Side-chain swaps in a minibinder against a DUF7344 domain-containing protein

The target was a DUF7344 domain-containing protein from Halogeometricum limi.

Target sequence: MTSPSLQRDAVYGLLGHRIRRAIVVTARAQDVPTPLSEMTSAVANAIAEQTQTATPDGPMRLSRLEVQLHHTHLPKLEMAGVLTYDADAQLVTEFDADELELLSQASDTLEAEFGGATAAE

Starting binder sequence: SSIIEKVIKIFEEYVKEYSPEAVEKFESIVEKFAGKSDKNITLLLIFILERAFSLLGYDDDEINEILSKL

Computed backbone of the complex, before any changes:
């Protein structure tokens, strides 16, 4: 049972991290069940696009990201009620489709209103 | 005060000196999307706040500090 007070504090810490934001942004395009490895790749691609980085650290960085998703980020998003993560199977098995659609629409609206000024993101 | 009021006030605190227009756009977006949410309004509004600061060029450390004020 998730308390309302915990939900508010968890959300403040939850969406302050770039990785968890990237999970939320990419989740709409994912078919469930989504293997951890596919989630990791989608998140890495989303982060690379946002930073416009040509950073050369490839496979080692993906391994570190996958560890962080498995141990930290997917469990925190599950606690917030955004998704269900089966840690034993390493599968994201459910997304809250209505909540993800609202988040996606909000992100698109913000991009349209604020992203056009500098275009870097 | 409500989460809506807190989110708008924090955005205004950091952005009004640079762009009063951006504050007006942000308020409009918050009002539009707050009316659509009936389950996780806090998650939605914090996501909107965080994304807006990110698009305005704030880095993760700056955004995390700002969010700690909520």
């Amino acid at each position: 049972m998730t308390s309302p007070s915990l939900q508010r504090d968890a959300v403040y810490g939850l969406l302050g991290h770039r990785i968890r934001r990237a999970i939320v942004v990419t989740a709409r395009a994912q078919d469930v069940p989504t293997p951890l490895s596919e989630m990791t790749s989608a998140v890495a691609n989303a982060i690379a696009e946002q930073t416009q980085t040509a950073t050369p650290d490839g496979p080692m960085r993906l391994s570190r990201l996958e560890v962080q998703l498995h141990h930290t980020h997917l469990p925190k998003l599950e606690m917030a009620g955004v998704l269900t993560y089966d840690a034993d199977a390493q599968l994201v098995t459910e997304f809250d489709a209505d909540e993800l659609e609202l988040l996606s629409q909000a992100s698109d609206t913000l991009e349209a209103e604020f992203g056009g000024a500098t275009a870097a993101e | 005060s409500s989460i809506i009021e807190k989110v708008i006030k924090i955005f205004e605190e950091y952005v009004k000196e640079y762009s009063p227009e951006a504050v007006e756009k942000f308020e409009s977006i918050v009002e539009k999307f707050a009316g659509k949410s009936d389950k996780n309004i806090t998650l939605l509004l914090i996501f909107i706040l965080e994304r807006a600061f990110s698009l305005l060029g704030y880095d993760d450390d700056e955004i995390n500090e700002i969010l700690s004020k909520l």

All structures and binding outcomes described here were predicted by computation, and none was measured.

Mutant 1 introduced S37A and N64A into the starting binder, which served as the parent sequence. Loop residue S37 had grazed target L102, and N64 in helix 4 had grazed target G16. The mutant was predicted to bind about as avidly as the parent. A37 stayed near L102 and A64 made no lasting contact, suggesting that neither polar side chain had contributed much.

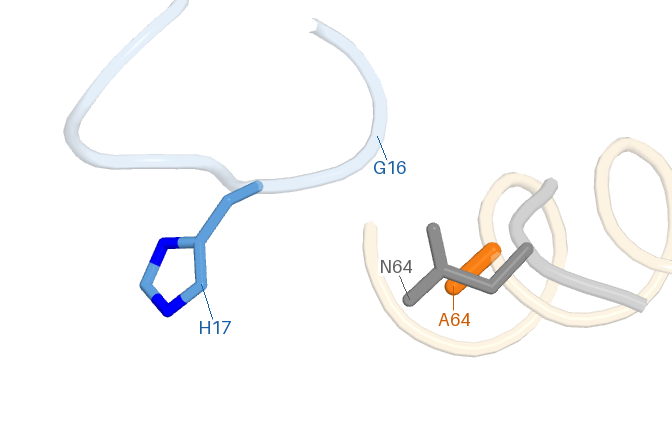
N64A beside target G16 and H17, with the old side chain in gray, the new one in orange and target residues in blue. Each close-up shows one of several predicted models, with close polar atoms joined by dashes; some don't hold up in repeat predictions, and the text doesn't count them.

Mutant 2 carried A22F and F33L in helix 2. A22 had lightly touched target F114, while F33 had rested against target Q105, A106 and T109. In the model, these swaps did not appreciably alter binding and were not kept. The binder shifted, with F22 reaching target F114 and A117 and L33 retaining A106. A gain at one site may have offset a loss at the other.

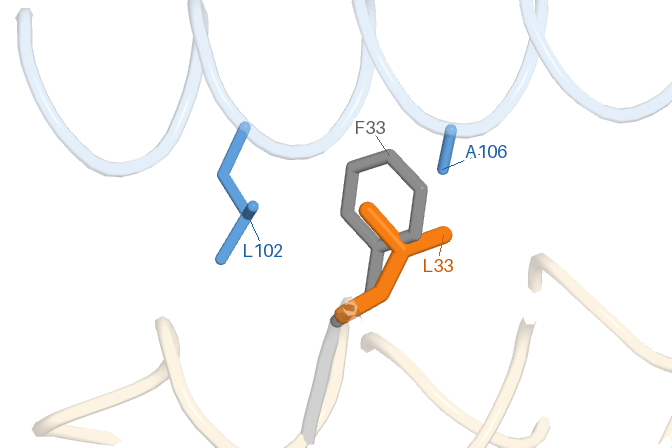
F33L near target L102 and A106, with the parent binder superimposed on the new pose.

Mutant 3 combined K25Y and F26M in helix 2, where K25 had lain against target F114 and F26 had just reached it. The predicted outcome was a large loss of affinity, and the parent was retained. The mutant could not be placed reliably on the target, so contacts offered no explanation.

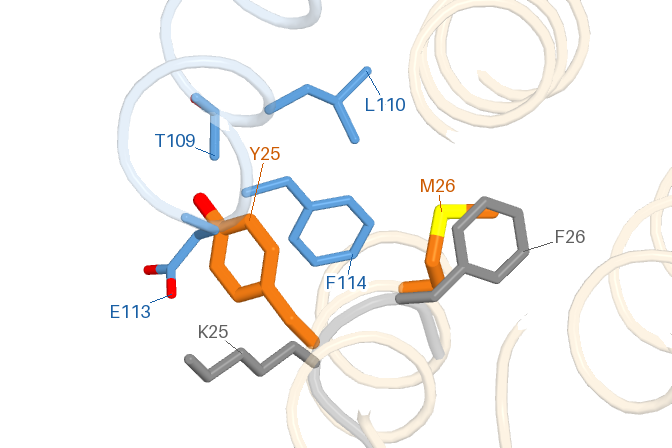
K25Y and F26M superimposed on the parent pose, near target T109, L110, E113 and F114.

Mutant 4 paired N40G with S54E. Loop residue N40 had brushed target E99, and S54 in helix 3 had lacked a stable partner. Carrying these swaps, the binder was predicted to be little different from the parent, which stayed in place. G40 formed a backbone-to-backbone hydrogen bond with target A80, and E54 a salt bridge with target R21. The cost of desolvating these polar groups may have cancelled their benefit.

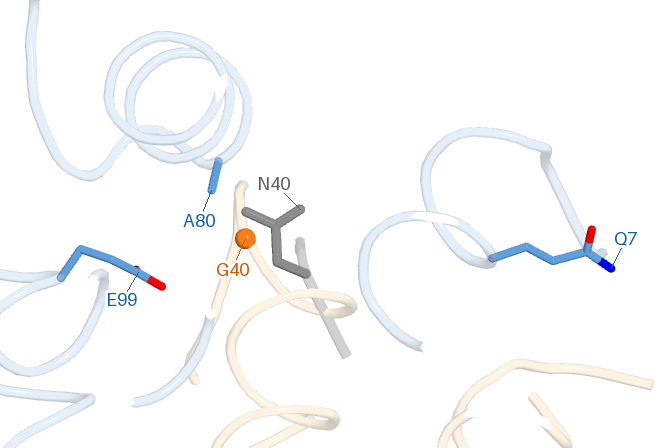
N40G with target Q7, A80 and E99.

Mutant 5 combined S54E with T42D, at a helix 3 position that had grazed target V11. In predicted binding, the pair left the binder on par with the parent and was set aside. In a shifted pose, E54 bridged to target R18 and R21, while D42 had no persistent contact. Complementing the arginines was apparently not enough in this setting.

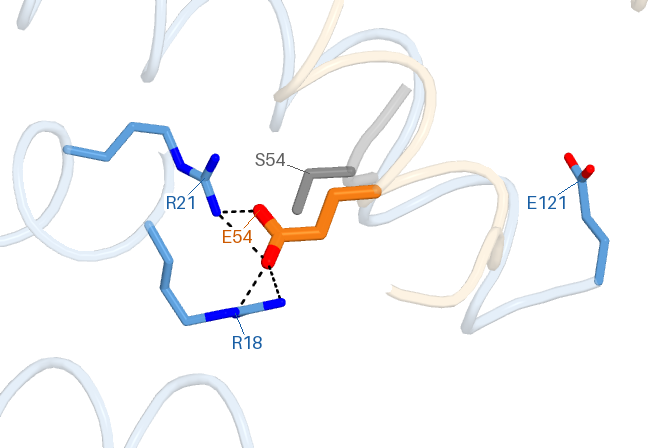
S54E with target R18, R21 and E121.

Mutant 6 carried R51H and L55K in helix 3. R51 had touched target L110, hydrogen-bonded to S107 and formed a salt bridge with E111, while L55 had covered target L110, E111 and F114. The swaps were expected to leave binding much as it was and were not adopted. The pose moved, and H51 contacted target R21 and L110 and hydrogen-bonded to S107 and E111. K55 took over the salt bridge to E111, so one polar network seemed to substitute for another.

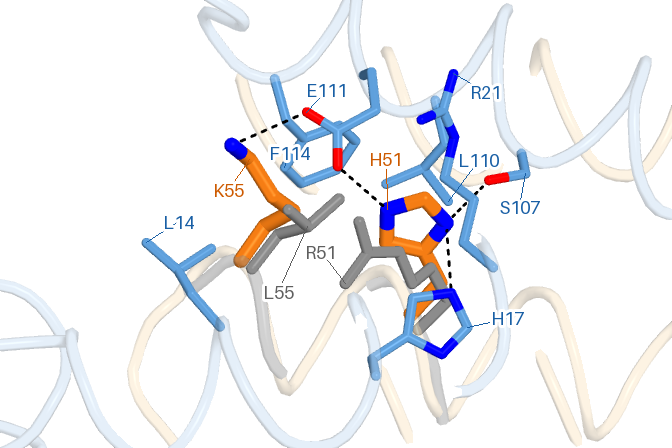
R51H and L55K among target L14, H17, R21, S107, L110, E111 and F114, with the parent binder superimposed on the new pose.

Mutant 7 combined K32G and L70F. K32 in helix 2 had skimmed target T109, and the C-terminal L70 had met target Y12 through packing and a backbone hydrogen bond. The mutant was predicted to bind roughly as avidly as the parent, which was retained. Neither new residue held a contact, implying that the attachment to Y12 was dispensable.

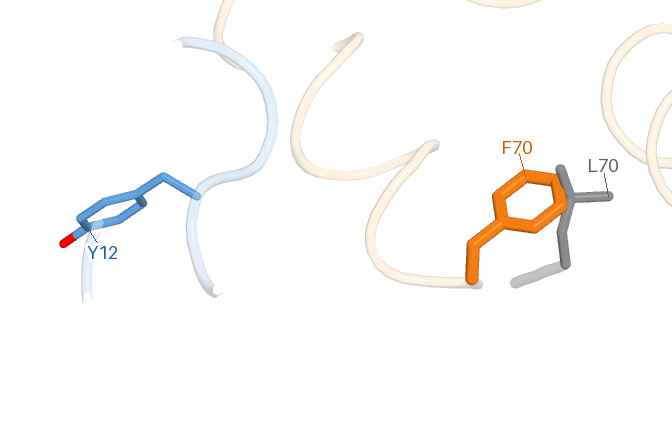
L70F beside target Y12.

Mutant 8 paired L43F with S54E in helix 3. L43 had rested on target V82 and E99, and S54 had no regular partner. In the model, these swaps greatly boosted binding, and the mutant became the parent sequence. The binder repositioned, with F43 against target L77, A80 and L103 and E54 forming salt bridges with target R18 and R21. Because S54E had brought no gain in mutants 4 and 5, the fit of the larger ring to this hydrophobic patch was the likelier cause. L43F was not tested alone, however, and the two swaps may have cooperated.

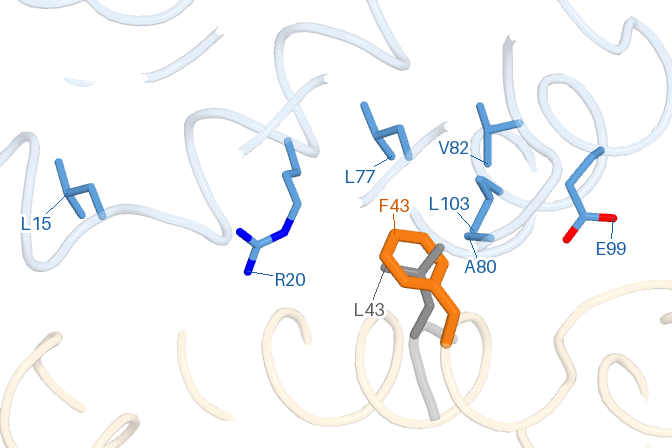
L43F among target L15, R20, L77, A80, V82, E99 and L103.

Mutant 9 added S37E and A52N to the new parent. S37 had made glancing contact with target E99 and L102, as had A52 in helix 3 with target L110 and F114. The prediction was a large loss of affinity, and both swaps were dropped. No reliable bound structure emerged, so repulsion from E99 and a polar amide poorly suited to hydrophobic neighbors remained only possible explanations.

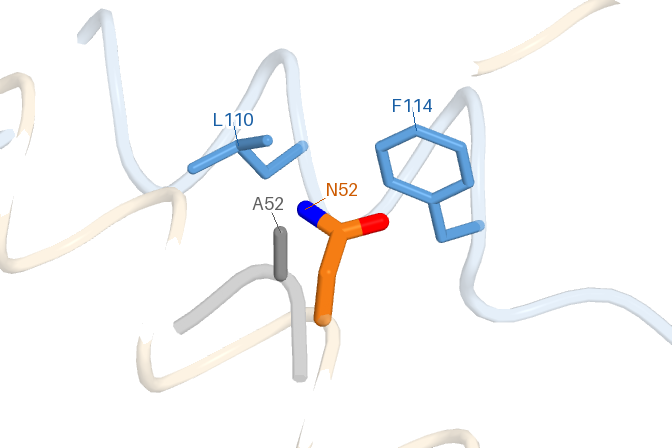
A52N superimposed on the parent pose, near target L110 and F114.

Mutant 10 carried L55F and D60E. L55 had contacted target L110, E111 and F114, while D60 in helix 4 had touched target L15 and H17 and paired with R18. With these swaps, the design was predicted to be a weaker binder than the parent and was discarded. F55 additionally reached target G115 and T118, but E60 kept only its salt bridge, and binder R51 lost its bridge to target E111. These losses may have outweighed the ring's longer reach.

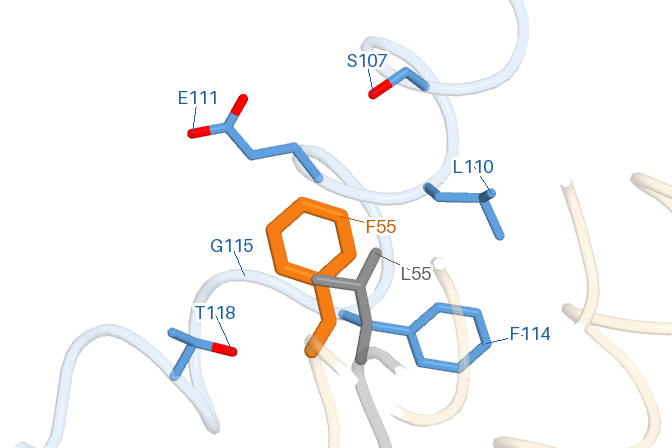
L55F with target S107, L110, E111, F114, G115 and T118.

Mutant 11 combined F33L and F47L. F33 had spanned target L102, Q105, A106 and T109, and F47 in helix 3 had lain against target R21, L103 and S107. In predicted binding, the swaps made the binder far inferior to the parent, which was kept. L33 retained only L102, and L47 merely grazed target R20 and L103. Leucine probably could not fill the space of the rings. F33L had been tolerated alongside A22F, which pointed toward F47L without isolating it.

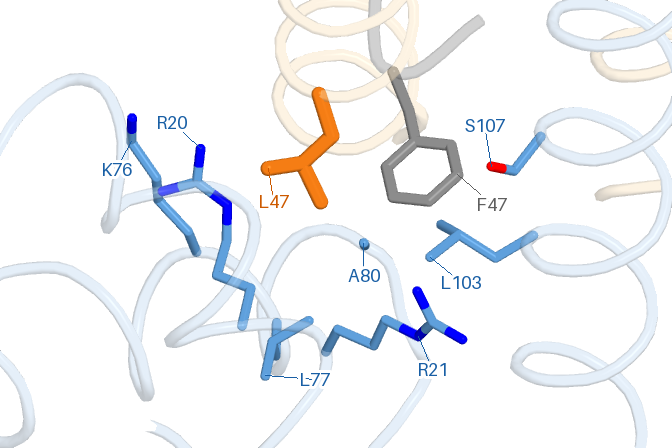
F47L among target R20, R21, K76, L77, A80, L103 and S107.

Mutant 12 carried F33I and F43I, replacing the ring that lay along target L102 to T109 and the ring against target L77, A80 and L103. The pair was expected to weaken binding greatly and was rejected. I33 kept L102 and A106, while I43 kept only A80. The shorter, branched side chains appeared unable to cover the same surface, although their separate effects were unresolved.

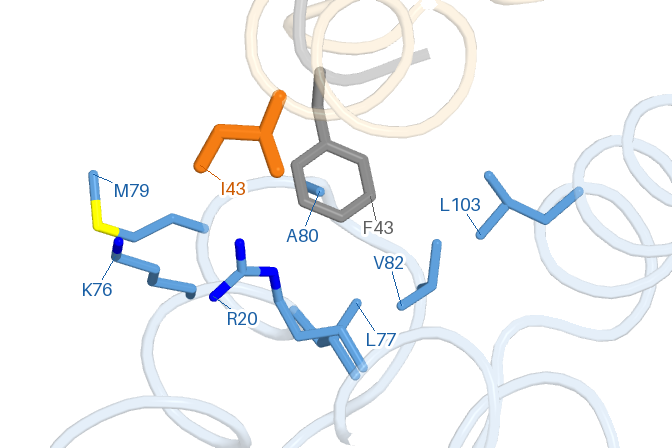
F43I among target R20, K76, L77, M79, A80, V82 and L103.

Mutant 13 applied S37A and N64A to the current parent, in which S37 had brushed target E99 and L102, and N64 target L14. The mutant was predicted to bind about as avidly as the parent and was not carried forward. A37 still grazed L102 and A64 had no stable partner, consistent with neither original side chain being needed.

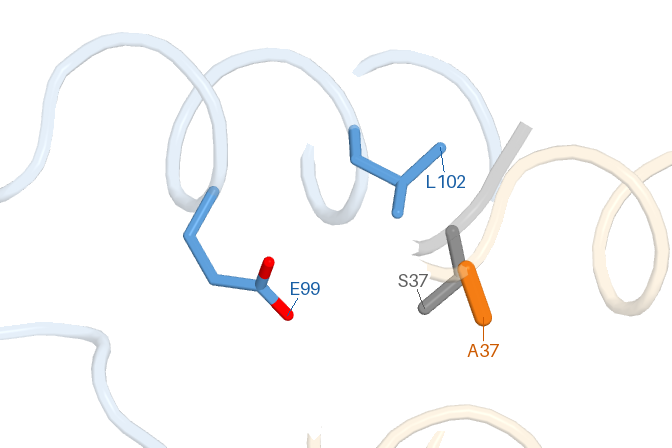
S37A beside target E99 and L102.

Mutant 14 combined F26V and R51D. F26 had lightly touched target F114. R51 had lain against target L110 and the similarly charged R21 while forming a salt bridge with E111. In the model, the swaps sharply reduced binding, and the parent stood. The pose changed, with V26 grazing target L110 and D51 engaging target H17 and R20, and helix 2 lost contacts with target Q105, E113 and F114. Aspartate may have been repelled by E111, and the smaller V26 may also have loosened the binder's core.

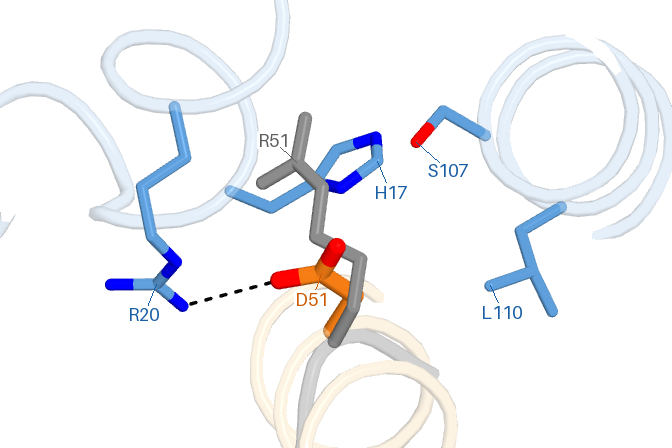
R51D near target H17, R20, S107 and L110, with the parent binder superimposed on the new pose.

Mutant 15 paired I29Y with R51V. I29 in helix 2 had sat against target T109, L110 and E113, and R51 had engaged target R21, L110 and E111. The predicted outcome was a loss of affinity, so neither swap was kept. Y29 touched only T109, and V51 retained R21 and L110 without reaching E111. A poor fit of the bulky tyrosine, the missing polar link, or both could have been responsible.

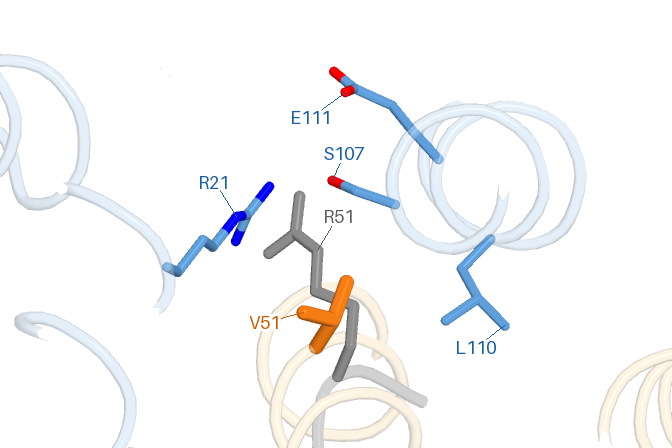
R51V with target R21, S107, L110 and E111.

Mutant 16 carried S37A and R51Y. S37 had skimmed target E99 and L102, and R51 had bridged to target E111 while lying against R21 and L110. Carrying these swaps, the design was predicted to be a stronger binder than the parent sequence and replaced it. Y51 lay against target R21, S107, L110 and E111 and hydrogen-bonded to E111, binder E54 gained a hydrogen bond to target H17, and A37 only grazed L102. S37A had made little difference alongside N64A, so R51Y was the likelier contributor, though it was not isolated. Tyrosine plausibly relieved the repulsion from R21 while keeping a link to E111. Histidine had made similar contacts without a gain in mutant 6, so ring size, the accompanying swap or the different parent may also have mattered.

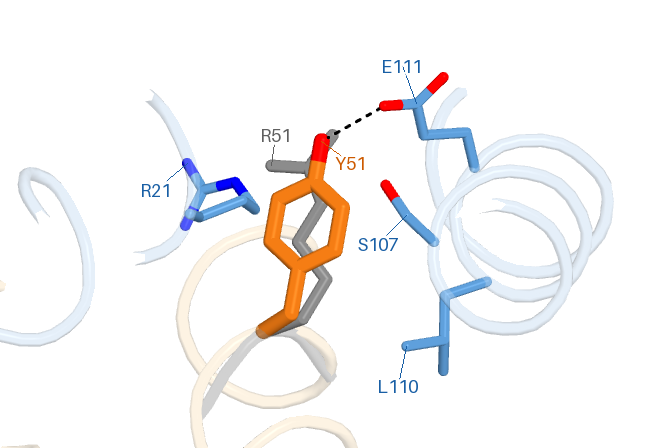
R51Y with target R21, S107, L110 and E111.

Mutant 17 introduced I48V and L55Y into helix 3 of this parent. I48 had contacted target A106 and L110, and L55 target L110, E111 and F114. The swaps were expected to weaken binding severely and were discarded. V48 lost A106, Y55 exchanged L110 for target G115, and binder Y51 lost its hold on E111. As in mutant 10, a ring at binder position 55 coincided with a broken link between position 51 and E111, suggesting crowding, although the smaller valine may have shared the blame.

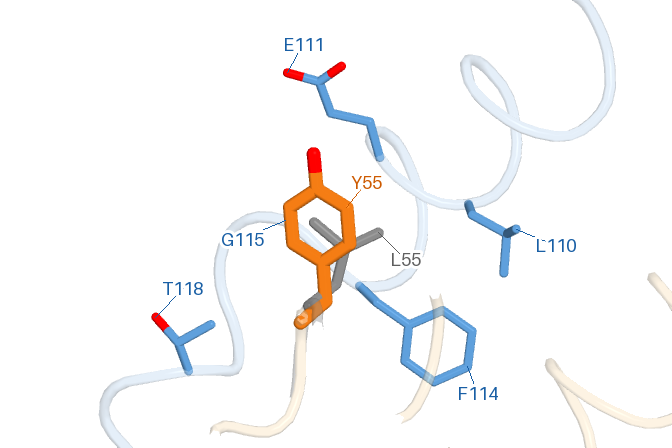
L55Y with target L110, E111, F114, G115 and T118.

Mutant 18 combined G35A in helix 2 with Y58F in a loop, where neither original residue had made lasting contact with the target. The swaps were expected to leave binding essentially unchanged, and the parent was retained. Both new residues also stayed off the target, which probably explained the result.

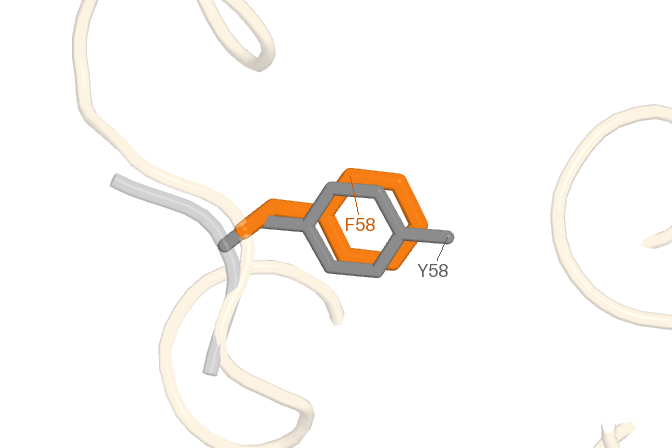
Y58F, with no target residue close enough to be drawn.

Mutant 19 carried E50S and L56H in helix 3, where E50 had rested against target H17 and L56 against target F114. The mutant was predicted to bind less avidly than the parent and was not kept. In a shifted pose, S50 hydrogen-bonded to the backbone of target L15 and H56 still met F114, but binder F11 parted from target F114 and binder Y51 from target R21. The more polar histidine may have suited F114 less well, or serine may have anchored the helix less firmly near H17.

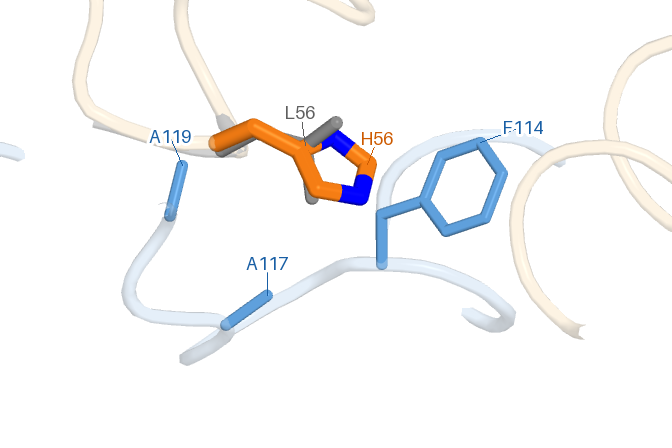
L56H near target F114, A117 and A119, with the parent binder superimposed on the new pose.

The best design overall was mutant 16, which differed from the start by S37A, L43F, R51Y and S54E. It was predicted to bind far better than the starting binder, and its interface was modelled with confidence.

Final binder sequence: SSIIEKVIKIFEEYVKEYSPEAVEKFESIVEKFAGKADKNITFLLIFILEYAFELLGYDDDEINEILSKL

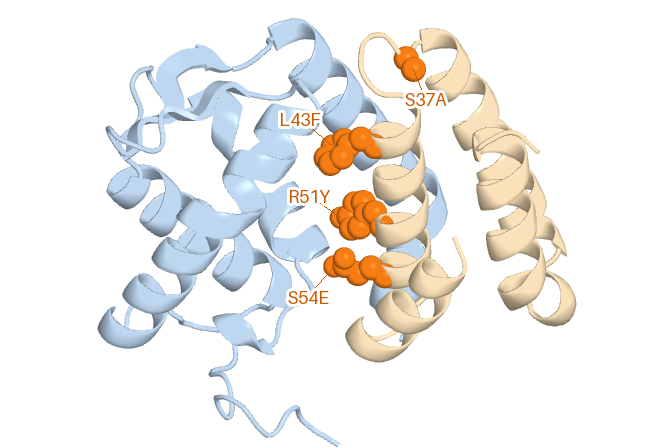
The whole final complex, with the target in pale blue, the binder in pale orange and side chains that differ from the start as orange spheres.

Taken together, the predictions favored an interface carried by binder helix 3 and supported by helix 2, although every preference was inferred from paired swaps. Aromatic side chains suited binder position 43, against target L77, A80 and L103, and position 47, against target R21, L103 and S107. Phenylalanine at position 33 gave the broadest cover of target L102 to T109, with less clear evidence that it was required. Around target L110 and F114, the favored binder kept the aliphatic residues I29, I48, L55 and L56. Position 51 did best with tyrosine, an uncharged ring able to lie against target R21 and hydrogen-bond to E111. The acidic binder residues E50, E54 and D60 complemented target H17, R18 and R21, though added salt bridges did not guarantee a gain.

The predictions disfavored combinations that shrank the rings at binder positions 43 or 47, put aspartate or valine at 51, placed aromatic bulk at 29 or 55, introduced polar residues at 52 or 56, or replaced F26. Swaps at the peripheral positions 32, 35, 58, 64 and 70 made little predicted difference.